User: My target is a bacterial transcriptional regulator of the ArsR family, possibly just one domain of it.

Target sequence: MELDKLYKCLCDLQRLRILNLLKHGPLCVCHLQEILDETQVKTSKQLQYMKKLGFVSASREGIWMVYSLPAPSHPLLLANLSCLLDNTEEYPCFAEDLKKRSAILQRFADNRAECPQVVYQSSG

Starting minibinder, 68 residues: DDEEKEQLKALLKMKIKRLERRDPEAAERFKEYIKERKVDSDTSIMEALALAALLIAKVERRRERERQ

Folding the sequences together gives this model.
């Protein structure tokens, strides 16, 4: 039942990349766009679709639109995401995305006025 | 859609690799299931993905109990 929605969400590589990034903490749409190297329209369409299916949440912090995994996350979603880093030879993008995430968060830690507090703290 | 089917098959391969690392005998039984069912339709791939996820969750829960 919800299984169909889950696999509809997971049948696209860009959506898997988004989910992998958000598994490691919330991000703004601008961070996702930069990491994915995609247009804002395409990134926003993917996020709206995933939100409609119930697999991401959006909230506003000041001028920022912040995306995260729902709390609590669906157990089967987490089980499917846990395998993505097991395949870095064939799908290096997942680990590369996390390296870009770390670089972005370090950049905003050095310039805190430009980062939403929830993204900067990432501790939950 | 053929591209969506290909992506779901790629996800299934990822789950098989994870299952192999955690319980090689369960992985072999699961691969035999895939072969016997000729898993190649959208519905059969989604069913196989669901089964793989449940098997992985069961194995990981067992391993966590053994660590305690």
């Amino acid at each position: 039942m919800e299984l169909d929605k889950l696999y509809k969400c997971l049948c696209d590589l860009q959506r898997l990349r988004i989910l992998n990034l958000l598994k490691h903490g919330p991000l703004c749409v601008c961070h996702l766009q930069e990491i994915l190297d995609e247009t804002q329209v395409k990134t926003s369409k993917q996020l709206q679709y995933m939100k409609k299916l119930g697999f991401v949440s959006a909230s506003r912090e000041g001028i920022w639109m912040v995306y995260s995994l729902p709390a609590p996350s669906h157990p089967l979603l987490l089980a499917n995401l846990s395998c993505l880093l097991d395949n870095t030879e064939e799908y290096p993008c997942f680990a590369e995305d996390l390296k870009k995430r770390s670089a972005i968060l370090q950049r905003f830690a050095d310039n805190r006025a430009e980062c939403p507090q929830v993204v900067y703290q990432s501790s939950g | 859609d053929d591209e969506e089917k290909e992506q779901l098959k790629a996800l299934l391969k990822m789950k098989i690799k994870r299952l192999e690392r955690r319980d090689p005998e369960a992985a072999e039984r699961f691969k035999e299931y895939i072969k016997e069912r000729k898993v190649d339709s959208d519905t059969s791939i989604m069913e196989a993905l669901a089964l793989a996820a449940l098997l992985i969750a069961k194995v990981e829960r067992r391993r966590e109990r053994e660590r305690q």

What is the site like?

Reply: It is mostly helical. The target offers nonpolar and aromatic side chains such as Tyr7, Leu10, Cys11, Cys83 and Phe94, alongside polar and acidic ones such as Asn80, Asp86, Asn87 and Glu90. All structures and binding outcomes here are computed, not measured. The starting binder, which has no reliably predicted pose, is the working design until a variant beats it.

User: What is the expected binding outcome of L11R with A50V?

Reply: Probably diminished binding. The binder gains a charge in helix 1 and a bulkier side chain in helix 3. Neither version is placed reliably, so contacts cannot explain the drop.

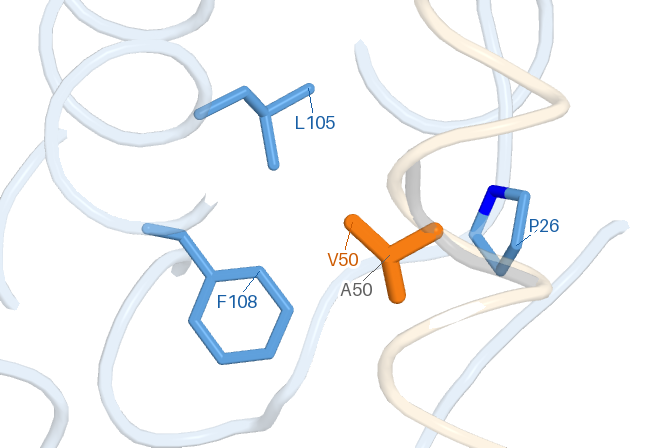
A50V near target Pro26, Leu105 and Phe108, with the old binder laid onto the new pose, the old side chain gray, the new one orange and target residues blue. Here and below, any dashes link polar atoms that lie close in one sampled model; the text counts only contacts that most of the models share.

User: I need a binder at least as good as the working design. Does the variant with L8I, L11S, K15R and L54E clear that bar?

Reply: No, it is predicted to fall short. Trading leucines for serine and glutamate removes nonpolar surface, which may matter, but there is no dependable pose to check that against.

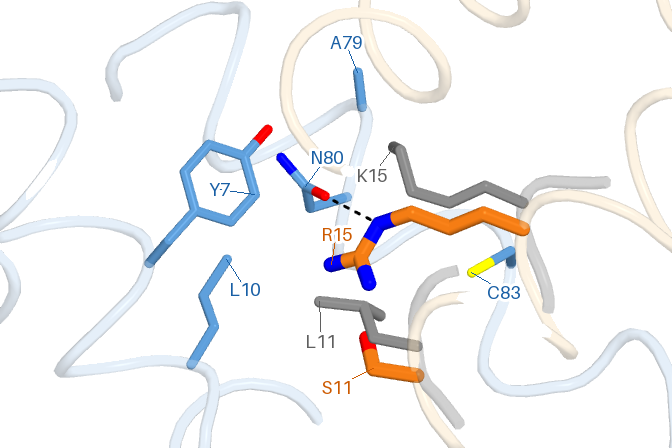
K15R and L11S with target Tyr7, Leu10, Asn80 and Cys83.

User: What does M14V do to affinity for the target?

Reply: Reduces it, by prediction. A long, flexible side chain in helix 1 becomes short and branched. Lost reach is a possible cause, though both poses are uncertain.

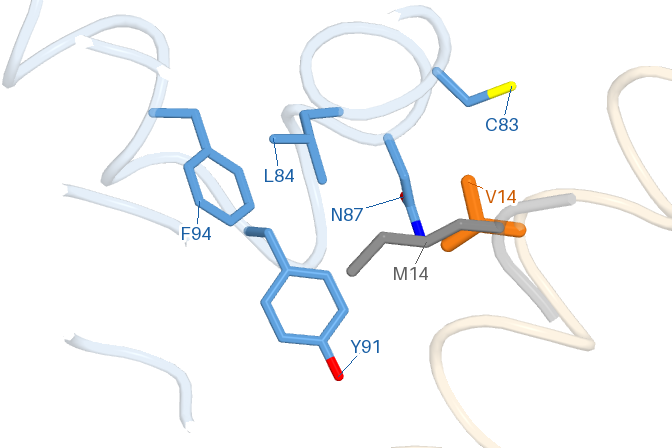
M14V with target Cys83, Asn87, Tyr91 and Phe94.

User: Can a variant with E4D, Q7I, L8D and K17Q out-bind the working design?

Reply: No, it is expected to fall short, so the starting sequence stays. These substitutions make helix 1 more negative, but no trustworthy contacts show which of them hurts.

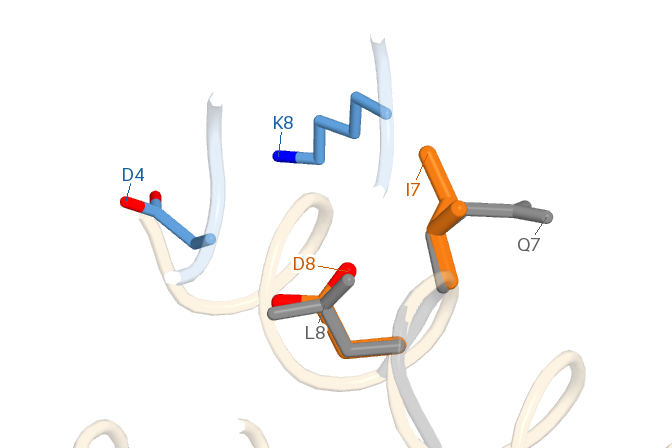
Q7I and L8D near target Asp4 and Lys8, with the old binder laid onto the new pose.

User: What outcome is expected from R18Y?

Reply: Probably greatly improved binding, and this becomes the working design. With Arg18 the binder has no settled position; now its Tyr18, in helix 1, rests against target Ser82 and Cys83. An aromatic ring plausibly covers these small, uncharged residues better than a flexible, charged arginine does.

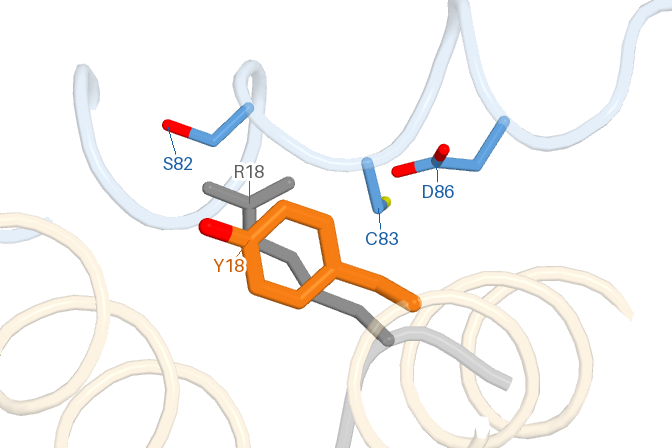
R18Y with target Ser82, Cys83 and Asp86.

User: Is a variant with L11V, R21K, A57S and E60S at least as good as that?

Reply: No, it falls far short in the prediction and loses its defined pose. In the working design, binder Leu11 nestles against target Leu10 and Leu16, and binder Arg21 forms a salt bridge with target Asp86. Binder Ala57 and Glu60 only graze the target. Shortening the side chains at 11 and 21 may be the cost, but this round isolates neither.

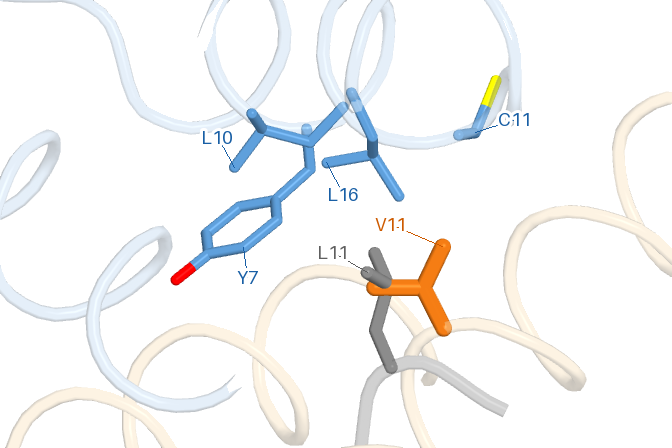
L11V with target Tyr7, Leu10, Cys11 and Leu16.

User: What do R22A and M46L do to affinity?

Reply: They reduce predicted affinity. Alanine cannot keep the salt bridge from binder Arg22 to target Asp86. In helix 3, Leu46 lies against target Tyr7 as Met46 does, but the backbone hydrogen bond between binder Ala50 and that tyrosine disappears. Either loss could contribute.

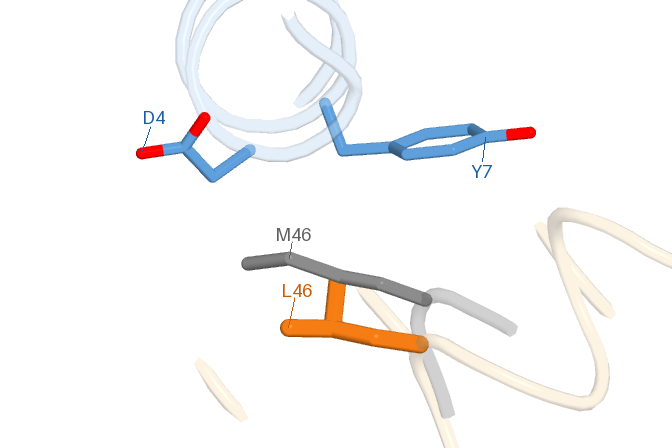
M46L with target Asp4 and Tyr7.

User: Can E4A, R21K, R22I and E60Y together beat the working design?

Reply: No, computed binding is far weaker, with no reliable pose. Binder Glu4 otherwise pairs with target Lys8 and touches target Cys11, while binder Arg21 and Arg22 pair with target Asp86. Alanine and isoleucine cannot form salt bridges, a plausible cause, though the lysine at 21 or bulky tyrosine at 60 may share the blame.

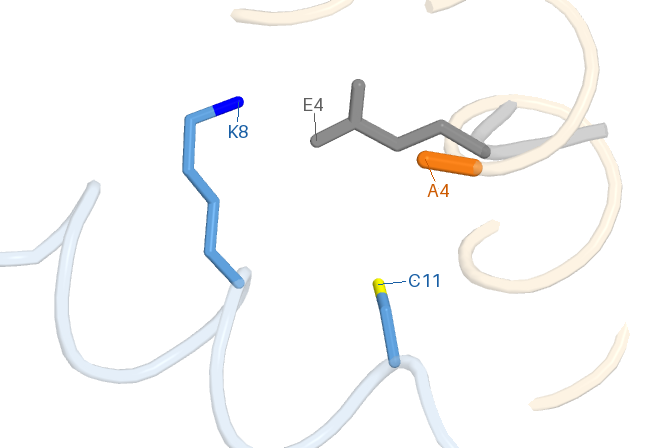
E4A near target Lys8 and Cys11, with the variant laid onto the earlier design's pose.

User: What should I expect from Q7Y?

Reply: Probably much diminished binding. Binder Gln7 sits against target Cys11, and with tyrosine the binder's placement becomes uncertain. A large, rigid ring may not fit beside that target loop.

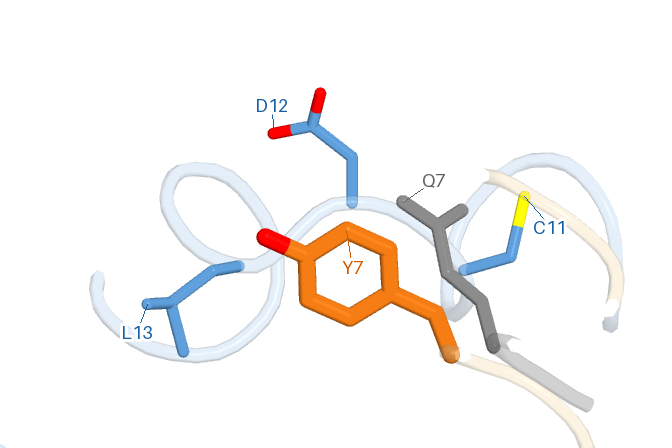
Q7Y with target Cys11, Asp12 and Leu13.

User: Does M14Y at least match the working design?

Reply: No, it is predicted to fall far below it. Binder Met14 lies among target Asn87, Tyr91 and Phe94, with a backbone hydrogen bond to that asparagine, whereas tyrosine leaves no convincing pose. Since valine also fares worse here, the spot seems to suit a long, pliable, unbranched side chain.

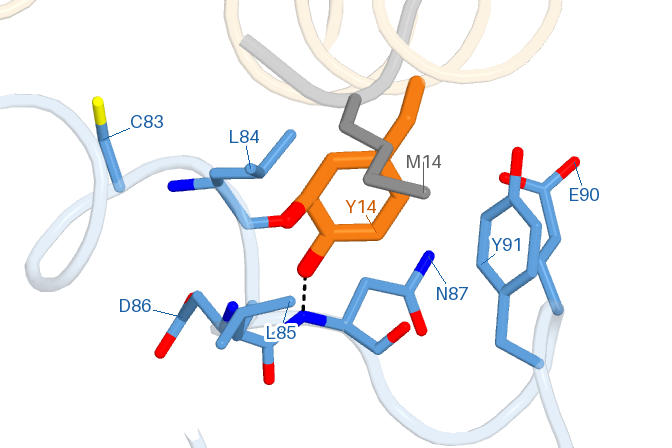
M14Y with target Cys83, Leu84, Asn87 and Tyr91.

User: How does L49I affect affinity?

Reply: It sharply reduces modelled affinity. Binder Leu49, in helix 3, presses against target Tyr7 and shares a backbone hydrogen bond with it. Isoleucine merely moves a branch, yet the pose becomes unreliable. The contacts do not explain so large an effect.

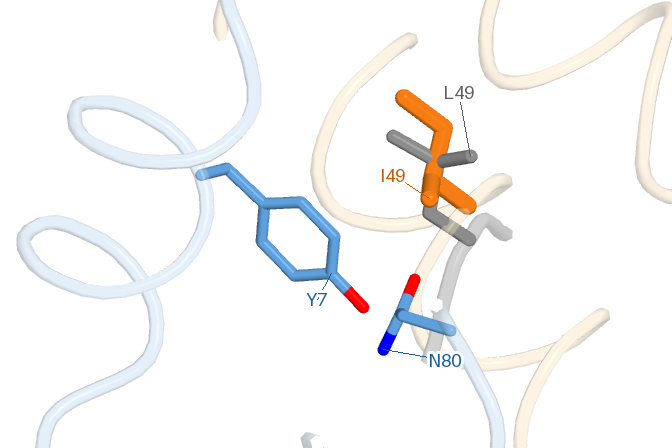
L49I with target Tyr7 and Asn80.

User: Can R22K with L49Y out-bind the working design?

Reply: No, it is expected to bind far less well, and its placement is unclear. Lysine keeps the charge that binder Arg22 offers target Asp86 but changes its reach, while tyrosine at 49 might crowd target Tyr7. Their effects cannot be separated.

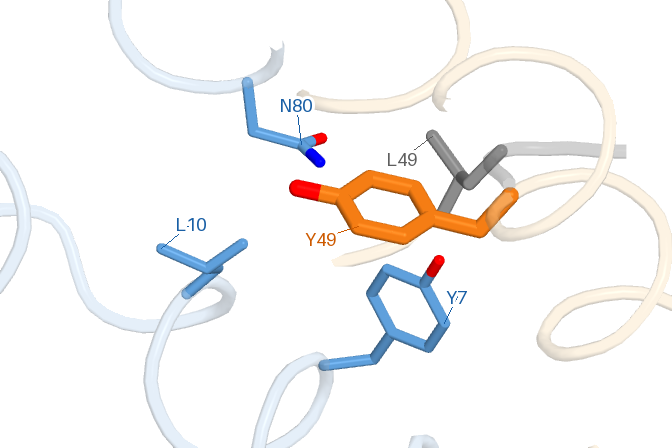
L49Y with target Tyr7, Leu10 and Asn80.

User: What is the likely outcome of L8I with E60V?

Reply: Much weaker predicted binding, without a dependable pose. Binder Leu8 contacts target Cys11, and binder Glu60 brushes target Ser82. Both replacements branch close to the backbone and favor helices less, so either packing or helix stability might suffer.

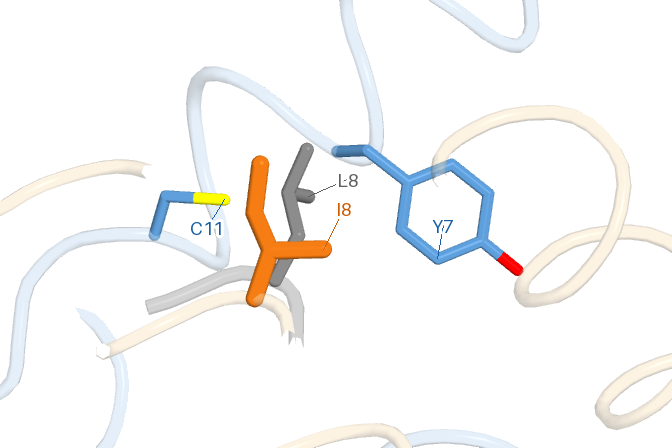
L8I with target Tyr7 and Cys11.

User: Does A50P with A53V clear the bar set by the working design?

Reply: No, it misses widely in the prediction and has no settled pose. Binder Ala50 touches target Leu3 and has a backbone hydrogen bond to target Tyr7, while binder Ala53 skims target Tyr7, Leu76, Ala79 and Asn80. Proline may kink helix 3, and valine may be too wide for that space.

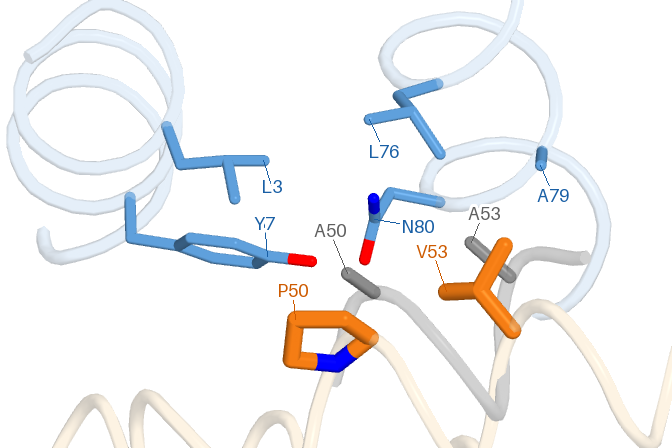
A53V and A50P with target Leu3, Tyr7, Leu76, Ala79 and Asn80.

User: What do T43P and A53G do to affinity?

Reply: They greatly reduce it, as computed. Binder position 43 has no lasting target contact either way. Gly53 still grazes target Leu76 and Ala79 but no longer Tyr7 or Asn80. Binder Leu11 also trades target Leu16 for Tyr7, and binder Glu60 gains a hydrogen bond to target Ser82. This suggests a shifted interface, perhaps because glycine or proline alters helix 3.

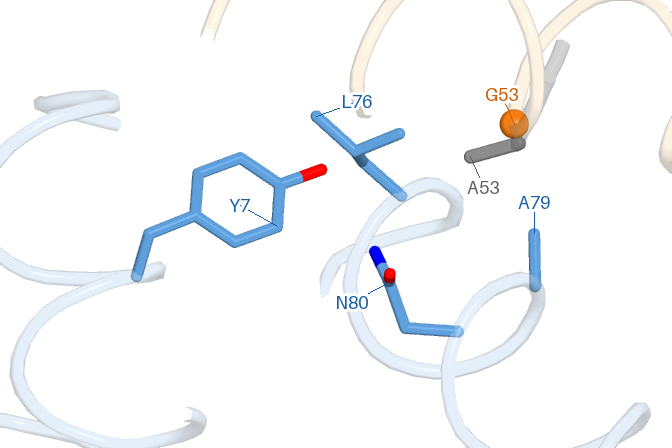
A53G with target Tyr7, Leu76, Ala79 and Asn80.

User: Can a variant with E4D, Q7I, M14A and R21Y bind better than the working design?

Reply: No, it is modelled as far weaker and cannot be placed reliably. Alanine lacks the reach of binder Met14 toward target Tyr91 and Phe94, and tyrosine lacks the charge binder Arg21 offers target Asp86. The substitutions at 4 and 7 also alter residues touching target Cys11, so several causes are possible.

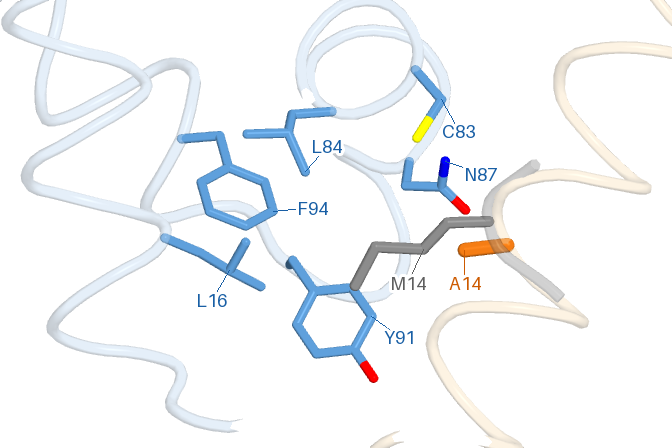
M14A near target Asn87, Tyr91 and Phe94, with the variant laid onto the earlier design's pose.

User: What is the expected outcome of A10L, M14I, Y18K and L49A?

Reply: Probably greatly diminished binding, with an uncertain pose. The binder gives up Met14 beside the target's aromatic residues, Tyr18 on target Ser82 and Cys83, and Leu49 on target Tyr7. It also gains bulk where Ala10 just reaches target Tyr91. Lost packing is a likely cause, though no substitution is isolated.

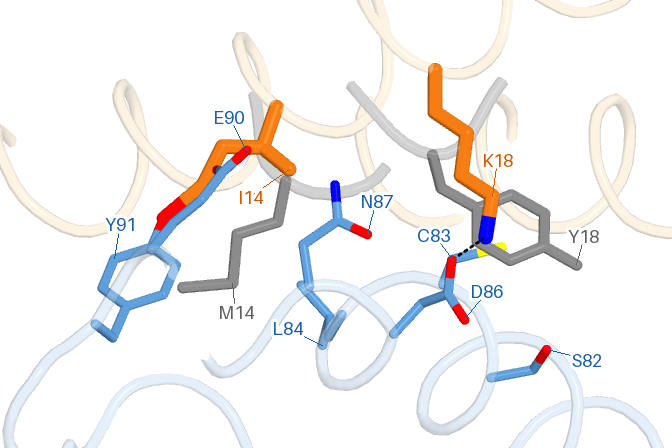
M14I and Y18K with target Ser82, Cys83, Asn87 and Tyr91.

User: Does K13R with L49V meet the standard of the working design?

Reply: Yes, it is predicted to surpass it, and both substitutions carry forward. Binder Lys13 only brushes target Asn87, whereas Arg13 forms a salt bridge with target Glu90. Binder Val49 stays against target Tyr7 without Leu49's backbone hydrogen bond.

Elsewhere, binder Lys15, Lys17 and Ala50 gain packing against target Cys83, Asn87 and Tyr7 respectively, while binder Glu4 loses its salt bridge and Ala50 its backbone hydrogen bond. The new charge pair and packing may outweigh those losses, but neither substitution earns the credit alone. Valine branches as isoleucine does, so branching by itself is a poor explanation for the L49I result.

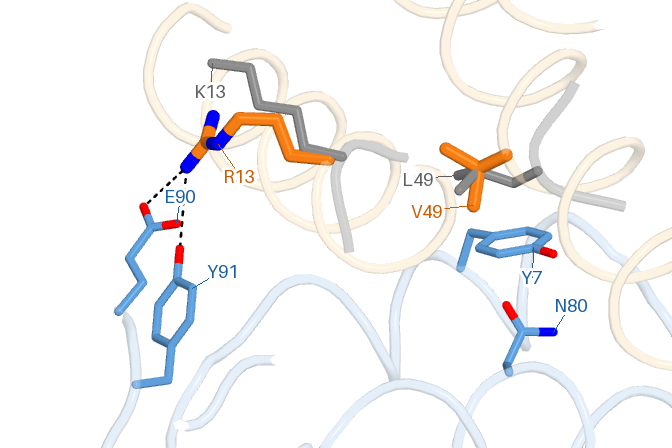
L49V and K13R with target Tyr7, Asn80, Glu90 and Tyr91.

User: Can a variant adding Q7M, F30L, L54K and E64A out-bind that design?

Reply: Yes, by prediction it can, and it becomes the working design. Binder Met7 lies against target Cys11 as Gln7 does, and binder Lys54, like Leu54, hardly meets target Leu76. Position 30 in helix 2 and position 64 in helix 3 have no persistent target contact before or after. Flexible, nonpolar methionine may suit the cysteine better than polar glutamine or bulky tyrosine, but these unchanged contacts leave the gain unexplained.

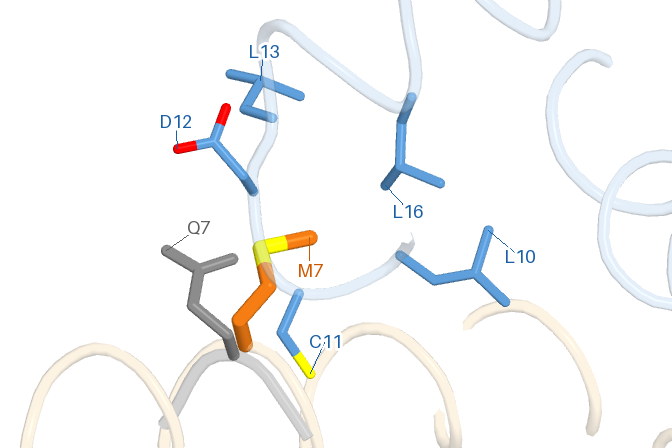
Q7M with target Leu10, Cys11, Asp12 and Leu16.

User: Which design is best overall?

Reply: That one, with far better predicted binding than the start and a confidently modelled interface. It carries Q7M, K13R, R18Y, F30L, L49V, L54K and E64A.

Final sequence: DDEEKEMLKALLRMKIKYLERRDPEAAERLKEYIKERKVDSDTSIMEAVALAAKLIAKVERRRARERQ

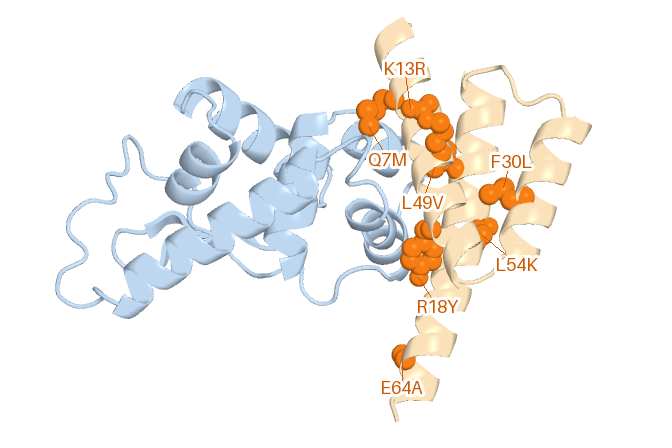
The whole final complex, with the target pale blue, the binder pale orange and side chains that differ from the start as orange spheres.

User: So what does this target want from a binder?

Reply: The predictions favor a helix 1 that combines nonpolar packing with positive charge. Binder Tyr18 on target Ser82 and Cys83 has the clearest support, as the only gain traced to a single substitution. Flexible binder Met14 fits against target Asn87, Tyr91 and Phe94, binder Leu11 meets target Leu10 and Leu16, and binder Glu4, Met7 and Leu8 gather around target Cys11.

Basic side chains match the target's acidic stretch: binder Arg13 pairs with target Glu90, binder Lys17 with target Glu89, and binder Arg21 and Arg22 with target Asp86. Binder Lys15 adds a hydrogen bond to target Asn80. On helix 3, nonpolar Met46, Val49 and Ala50 cover target Tyr7, while binder Ile56 and Glu60 rest on target Ala79 and Ser82.

The predictions disfavor tyrosine at binder position 7, valine or tyrosine at 14, and isoleucine at 49. Less certainly, because these changes come in groups, they also disfavor replacing Leu11, removing the arginines facing target Asp86, and putting proline or glycine into helix 3.